# Nanobody substitutions against small ribosomal subunit protein bS6

Target, small ribosomal subunit protein bS6: MDRFYEVMFIVRPDLAEEEVDKIIASLEQTVTNGGGTIRSTEKMGRRKLAYLVRKFSEGNYILLTVDADGPLVAELERRLRVTEQVIKFITVRMDEEEKRLNKIKAIRASRTKVSDQPAAVEAAEAPAAPAAQEESAPASA

Starting nanobody, numbered sequentially along the chain: QLQLVESGGGLVQAGGSMRLSCAASRNNDFPYMGWHRQAPGKQRELVAKIWIKGPYYADSVKGRFTISRDNTKNTVYLQMNSLKVEDTAVYYCAAFFAGYFEYYWGQGTQVTVSS

Predicted complex (target, then binder):
């Protein structure tokens, strides 16, 4: 069953536009080859970060809006994580599933030491997930 | 701290109108702002958002709801007309803050449509 996601990512500011386009096309192809649908792709422009991310204070922001199932989103996130030119990304499920959240709450009430969070897809749904795939280092104090 | 403050919810009769407001506490770079809702026992759903290409609406509200944004006040509005009992839900404001690369959510405001 396909779900509605927004995938926002930042590419390094020092890339040529053609290189950025190749990255976008590769990610779009991953979605379509996996049976998903691209609703839209938006180049949102160069924007400043409040803190350094991988030593950059800005980057080019891209938004993909997709329909995809869980395995496909996991594959997309895996590709984003290994793409060196992508310095940060977040996946947000735009259609919340209250029943799934209630089940997770009930399991947590059993006082578990077990992580019952599946991979990155649930991390993107749970804003409290500790794994933004990249986080600014606060050590600059 | 960045906060989203919703207002305007409450009780309204079917066929009526209501306007929701959501103000950001700081003047920041928000590539988009929008509204989601969650009815009891249902999944949270996107209702409307306003972004670079302009407004987007869920099919269930097209023609009845209008989203607008006042950048001088960092405020997004949702005008809801021809309300139906099915529109009863908690409505959440959402915004994406480019600087911290994060989505922010309001606490929600209850909209109840009585028949």
């Amino acid at each position: 069953m396909d779900r509605f996601y927004e995938v926002m990512f930042i590419v390094r500011p020092d890339l040529a536009e053609e290189e950025v386009d190749k990255i976008i096309a590769s990610l779009e192809q991953t979605v379509t080859n996996g049976g998903g649908t691209i609703r839209s792709t938006e180049k949102m422009g160069r924007r400043k970060l409040a803190y350094l991310v991988r030593k950059f204070s800005e980057g080019n922001y891209i938004l993909l809006t997709v329909d995809a199932d869980g395995p496909l989103v996991a594959e997309l996130e895996r590709r984003l994580r290994v793409t060196e030119q992508v310095i940060k990304f977040i996946t947000v499920r735009m259609d919340e599933e209250e029943k799934r959240l209630n089940k997770i709450k009930a399991i947590r009430a059993s006082r578990t030491k077990v992580s019952d969070q599946p991979a990155a897809v649930e991390a993107a749904e749970a804003p409290a997930a500790p794994a933004a795939q990249e986080e600014s280092a606060p050590a600059s104090a | 701290q960045l906060q989203l403050v919703e207002s305007g919810g409450g009780l309204v009769q079917a066929g009526g109108s209501m306007r929701l407001s959501c103000a950001a506490s700081r003047n920041n770079d928000f590539p988009y702002m929008g509204w989601h809702r969650q009815a009891p026992g249902k999944q949270r759903e996107l209702v409307a958002k306003i972004w670079i290409k302009g407004p987007y609406y869920a099919d269930s509200v097209k023609g009845r709801f209008t989203i607008s944004r006042d950048n001088t006040k960092n405020t997004v509005y949702l005008q809801m007309n021809s309300l139906k009992v099915e529109d009863t839900a908690v409505y959440y404001c959402a915004a994406f803050f480019a600087g911290y690369f994060e989505y922010y959510w309001g606490q929600g405001t209850q909209v109840t449509v009585s028949s």

All structures and binding effects described here are computed, and none has been tested by experiment.

## 1. Tryptophan in place of Phe101

Tryptophan in place of Phe101 in CDR3 is predicted to weaken binding greatly. The phenylalanine nestles among the target's Met8, Phe9, Ile10, Tyr61, Lys88, Phe89 and Ile90, whereas the mutant cannot be placed reliably. This largely hydrophobic site may lack room for a double ring, and Phe101 stays.

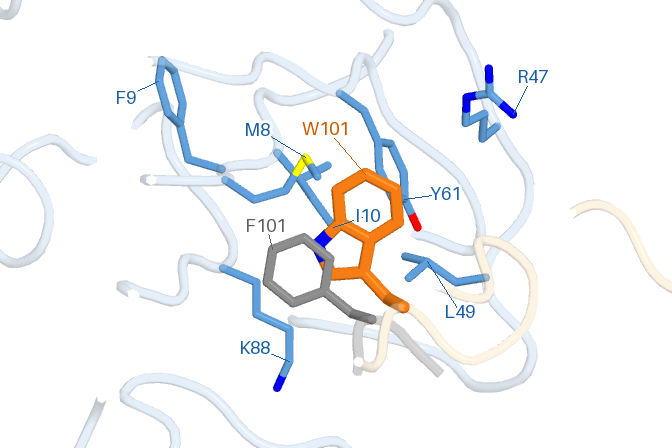
Tryptophan (orange) in place of Phe101 (gray), laid onto the earlier pose, with target residues including Met8, Ile10 and Tyr61 in blue. Each close-up shows one of several predicted models, with close polar atoms joined by dashes; a bond that most other predictions lack is treated as absent in the text.

## 2. Arginine in place of Tyr56 and Tyr103

With arginine in place of both Tyr56 in CDR2 and Tyr103 in CDR3, predicted affinity decreases sharply. Tyr56 only grazes target Arg39, while Tyr103 hydrogen-bonds to target Glu6 and rests against Ile90 and Val92. The mutant has no dependable binding mode and is dropped. Losing the Tyr103 ring is a plausible cause, although the substitutions are not tested separately.

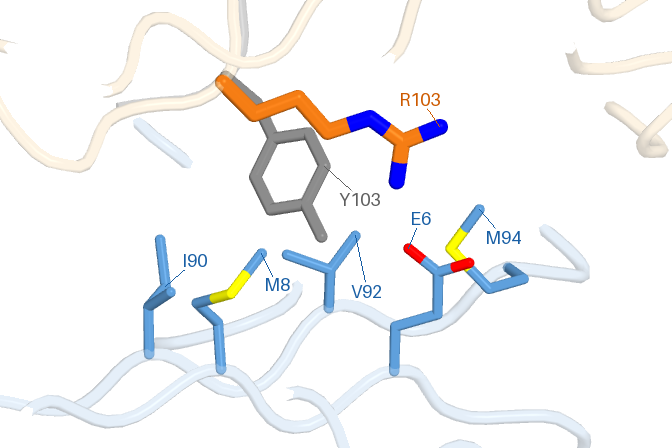
Arginine in place of Tyr103, laid onto the earlier pose near target Glu6, Ile90 and Val92.

## 3. Tyrosine in place of Phe96

Tyrosine in place of Phe96 in CDR3 is predicted to be strongly deleterious. Phe96 lies against target Met8 and Tyr61, and with one added hydroxyl the complex becomes uncertain. Burying a polar group here may be costly, so the phenylalanine remains.

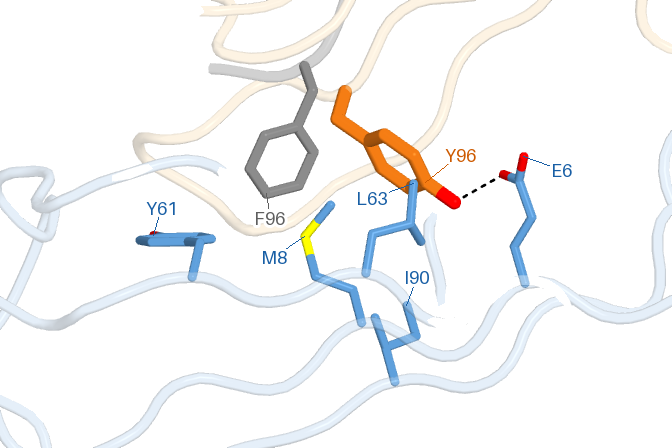
Tyrosine in place of Phe96, with target Met8, Tyr61 and Leu63.

## 4. Methionine in place of Phe96

The mutant with methionine in place of Phe96 underperforms the starting design in silico by a wide margin and is discarded. No reliable structure shows whether it still reaches target Met8 and Tyr61. Methionine is nonpolar but flexible, which suggests that shape matters here as well as hydrophobicity.

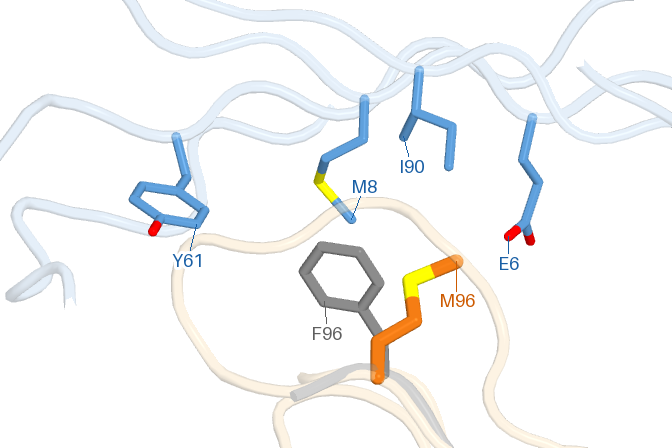
Methionine in place of Phe96, laid onto the earlier pose near target Met8 and Tyr61.

## 5. Isoleucine in place of Tyr32

Isoleucine in place of Tyr32 in CDR1 is predicted to strengthen binding greatly, giving the best design so far. The tyrosine leans on target Glu6 and hydrogen-bonds to it, while isoleucine merely brushes Glu6, Met8 and Leu63.

The nanobody shifts, bringing its Glu45 against target Glu97 and its Tyr56 into a hydrogen bond with target Glu96, although its Asp59 also nears that like charge. The smaller side chain may let the whole interface settle better, outweighing the lost bond.

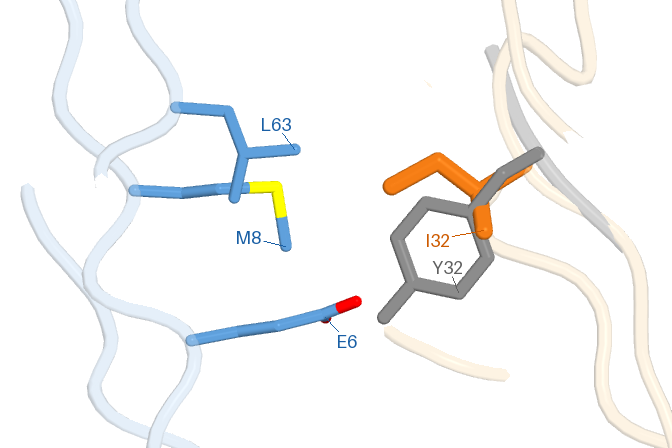
Isoleucine in place of Tyr32 near target Glu6, Met8 and Leu63, with the old binder laid onto the new pose.

## 6. Alanine in place of Asp29

Predicted binding is greatly reduced with alanine in place of Asp29 in CDR1. Aspartate forms a salt bridge with target Arg47, whereas alanine makes no lasting contact. The binder moves, and its Ala98 also loses touch with Arg47. The charge pair probably anchors this loop, and Asp29 is kept.

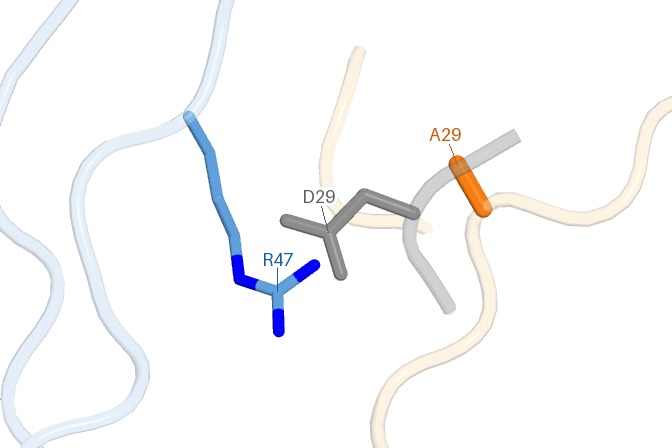
Alanine in place of Asp29, with target Arg47.

## 7. Glutamate in place of Tyr56, aspartate in place of Phe97

With glutamate in place of Tyr56 and aspartate in place of CDR3's Phe97, predicted affinity increases, and both are carried forward. Tyr56 gives up its contact with target Phe4 and its hydrogen bond to Glu96. Neither new residue steadily touches the target, and nor does the original Phe97.

Elsewhere, binder Trp51 gains packing against target Met44 and Leu63, while other contacts lapse. These changes do not clearly explain the gain, and neither substitution can be credited alone.

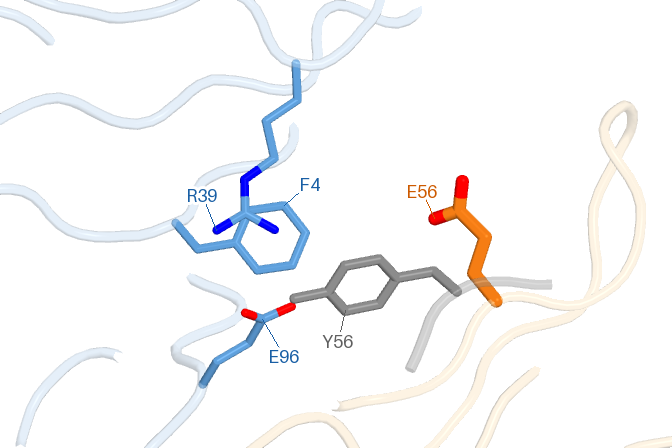
Glutamate in place of Tyr56, with target Phe4, Arg39 and Glu96.

## 8. Arginine in place of Lys49

Arginine in place of Lys49 in CDR2 is predicted to weaken binding and is not adopted. Both residues form a salt bridge with target Glu6, but the mutant shifts and loses packing against target Met44, Met94 and Glu97. The bulkier guanidinium group may preserve the charge pair at the expense of the surrounding fit.

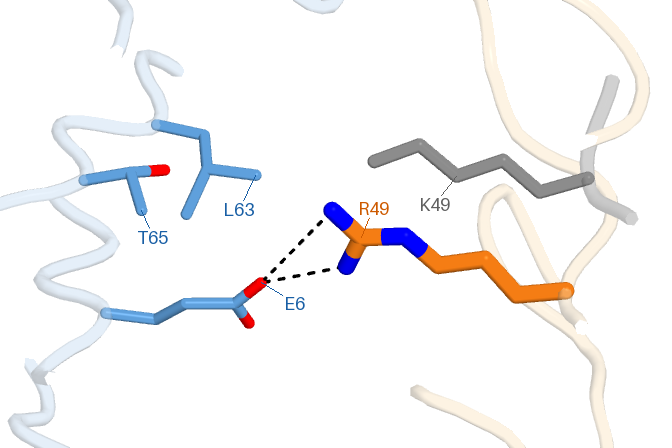
Arginine in place of Lys49, with target Glu6, Leu63 and Thr65.

## 9. Histidine in place of Trp51, isoleucine in place of Phe96

Combining histidine in place of CDR2's Trp51 with isoleucine in place of Phe96 is predicted to be highly deleterious. Histidine trades tryptophan's broad contact with target Glu42, Met44 and Leu63 for a hydrogen bond to Glu42. Isoleucine keeps target Met8 but loses Tyr61, and the repositioned binder loses the salt bridge between its Lys53 and target Glu42. Reduced packing at either position could be responsible, and neither substitution is kept.

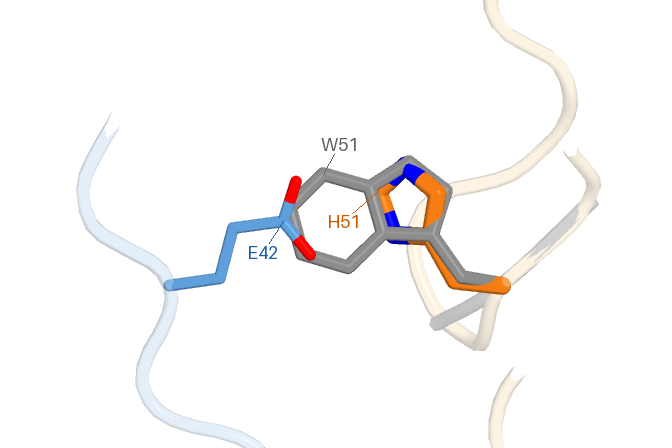
Histidine in place of Trp51 near target Glu42, with the old binder laid onto the new pose.

## 10. Phenylalanine in place of Lys53

Predicted affinity decreases steeply with phenylalanine in place of Lys53 in CDR2. Lysine lies along target Glu42 and pairs with its charge, while phenylalanine only skims Glu42 and Lys43 in a shifted complex. A nonpolar ring seems poorly suited to this charged patch, and Lys53 stays.

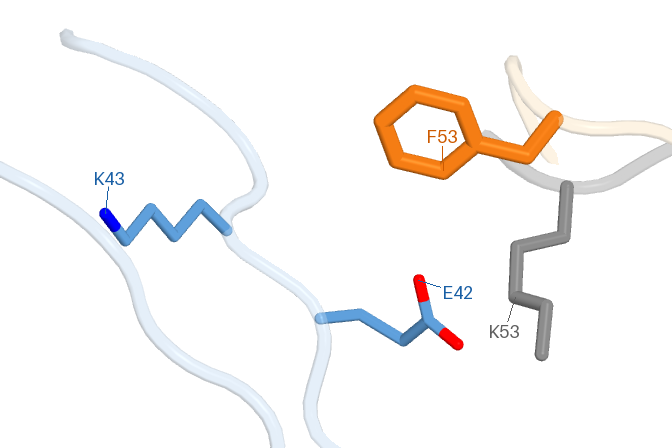
Phenylalanine in place of Lys53 near target Glu42 and Lys43, with the old binder laid onto the new pose.

## 11. Tyrosine in place of Pro31

The mutant with tyrosine in place of Pro31 in CDR1 underperforms the best design so far in silico. Tyrosine keeps proline's contact with target Arg47 and adds Met44, but binder Trp51 and Ile52 both lose that methionine. The large ring may displace its neighbors, so proline is retained.

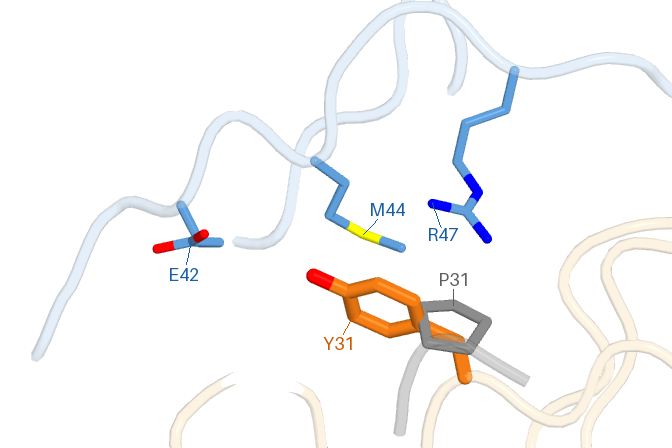
Tyrosine in place of Pro31, with target Glu42, Met44 and Arg47.

## 12. Tyrosine in place of Trp51

Tyrosine in place of Trp51 is predicted to be beneficial and joins the best design so far. Where tryptophan covers target Glu42, Met44 and Leu63, tyrosine sits against Glu6, Leu63 and Thr65 and hydrogen-bonds to Glu6.

As the binder shifts, its Pro31 regains target Met44 and its Lys53 backbone bonds to target Glu42, although contacts with target Glu97 are lost. Tyrosine probably suits this mixed surface by offering both a ring for packing and a hydroxyl for the carboxylate.

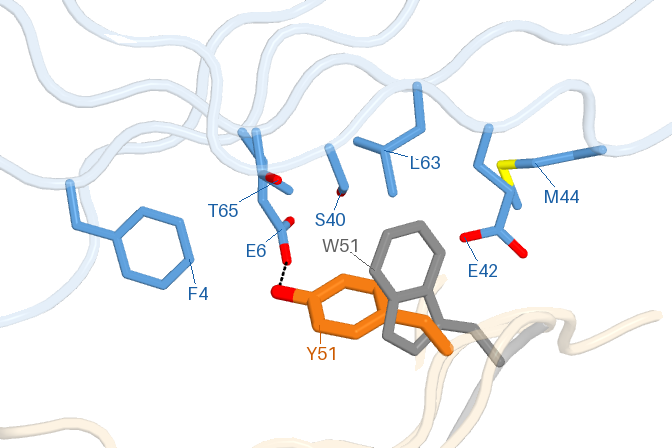
Tyrosine in place of Trp51, with target Glu6, Glu42, Met44, Leu63 and Thr65.

## 13. Aspartate in place of Pro31, leucine in place of Gly99

With aspartate in place of Pro31 and leucine in place of CDR3's Gly99, predicted binding is greatly reduced, and both are set aside. Aspartate exchanges proline's packing against target Met44 and Arg47 for a salt bridge to Arg47. Leucine keeps glycine's backbone hydrogen bond to target Ala50 and adds packing against Lys48, Leu49 and Ala50.

However, the binder moves and its Tyr51 loses target Glu6. Replacing either proline or glycine can reshape a loop, which may cost more than the new contacts provide.

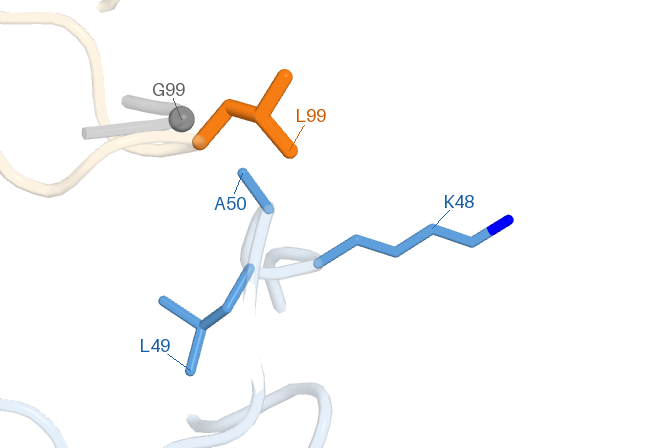
Leucine in place of Gly99 near target Lys48, Leu49 and Ala50, with the old binder laid onto the new pose.

## 14. Histidine in place of Tyr51

Histidine in place of the binder's Tyr51 is predicted to weaken binding. In a shifted complex, it touches and hydrogen-bonds to target Glu42, giving up tyrosine's contacts with Glu6, Leu63 and Thr65. The smaller, more polar ring appears unable to cover Leu63 as tyrosine and tryptophan can, and tyrosine remains.

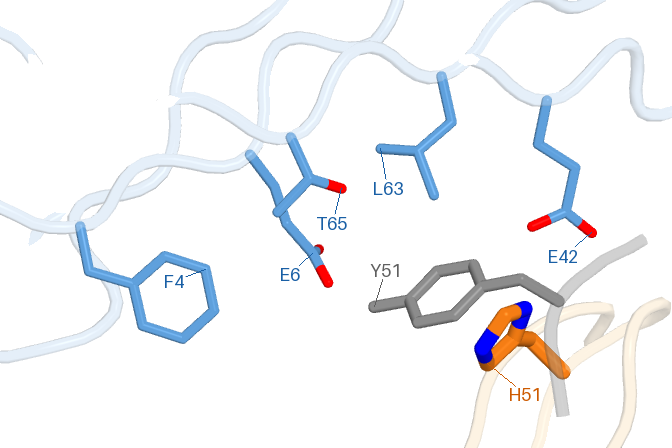
Histidine in place of binder Tyr51, with target Glu6, Glu42, Leu63 and Thr65.

## 15. Histidine in place of Lys53, serine in place of Phe96

The mutant with histidine in place of Lys53 and serine in place of Phe96 greatly underperforms in silico and is dropped. In the best design so far, Lys53 rests against target Glu42 and forms hydrogen bonds with it and the Thr41 backbone, while Phe96 touches target Met8. The mutant yields no trustworthy complex. Other mutants involving these positions also fare poorly, so either substitution could contribute.

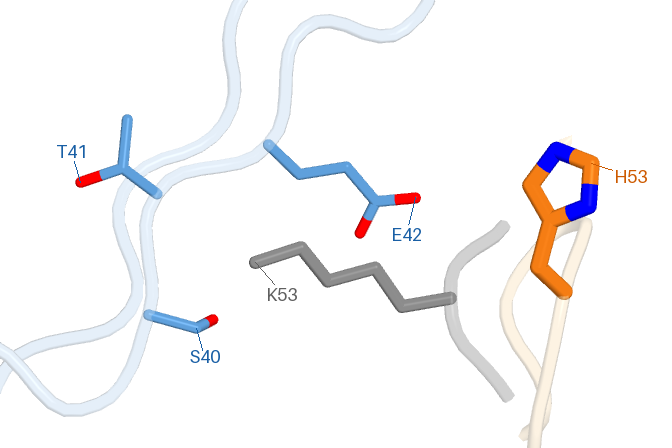
Histidine in place of Lys53, laid onto the earlier pose near target Ser40, Thr41 and Glu42.

## What the target wants from a binder

The best design overall: QLQLVESGGGLVQAGGSMRLSCAASRNNDFPIMGWHRQAPGKQRELVAKIYIKGPEYADSVKGRFTISRDNTKNTVYLQMNSLKVEDTAVYYCAAFDAGYFEYYWGQGTQVTVSS

It carries Ile32, Tyr51, Glu56 and Asp97, has a confidently modeled interface, and far outperforms the starting nanobody in silico.

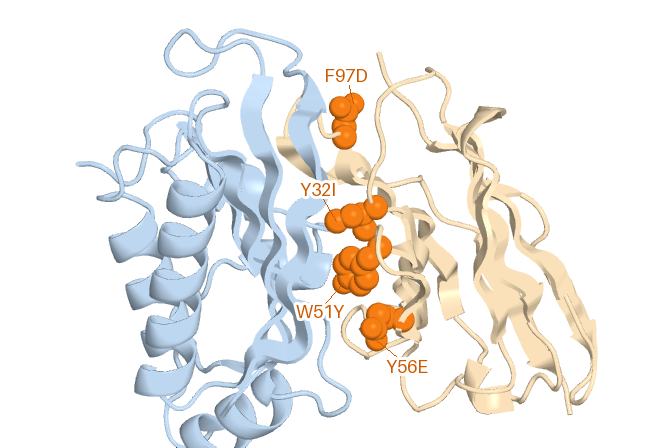
The final complex, with the target pale blue, the binder pale orange and the side chains that differ from the start as orange spheres.

The predictions favor an aromatic CDR3 over the target's hydrophobic strands: Phe96 on target Met8, Phe101 among target Met8, Ile10, Tyr61 and Ile90, and Tyr103 by target Val92. They also favor polar partners for the target's charges. Binder Lys49, Tyr51 and Tyr103 converge on target Glu6, binder Lys53 meets target Glu42, and binder Asp29 pairs with target Arg47. In CDR1, compact proline at 31 and isoleucine at 32 are preferred to tyrosine.

The predictions argue against enlarging Phe101, replacing Phe96, removing the charge at 29 or 53, or using arginine at 49 or histidine at 51. They favor side chains that preserve the fit of the whole interface over those that gain a local contact at their neighbors' expense.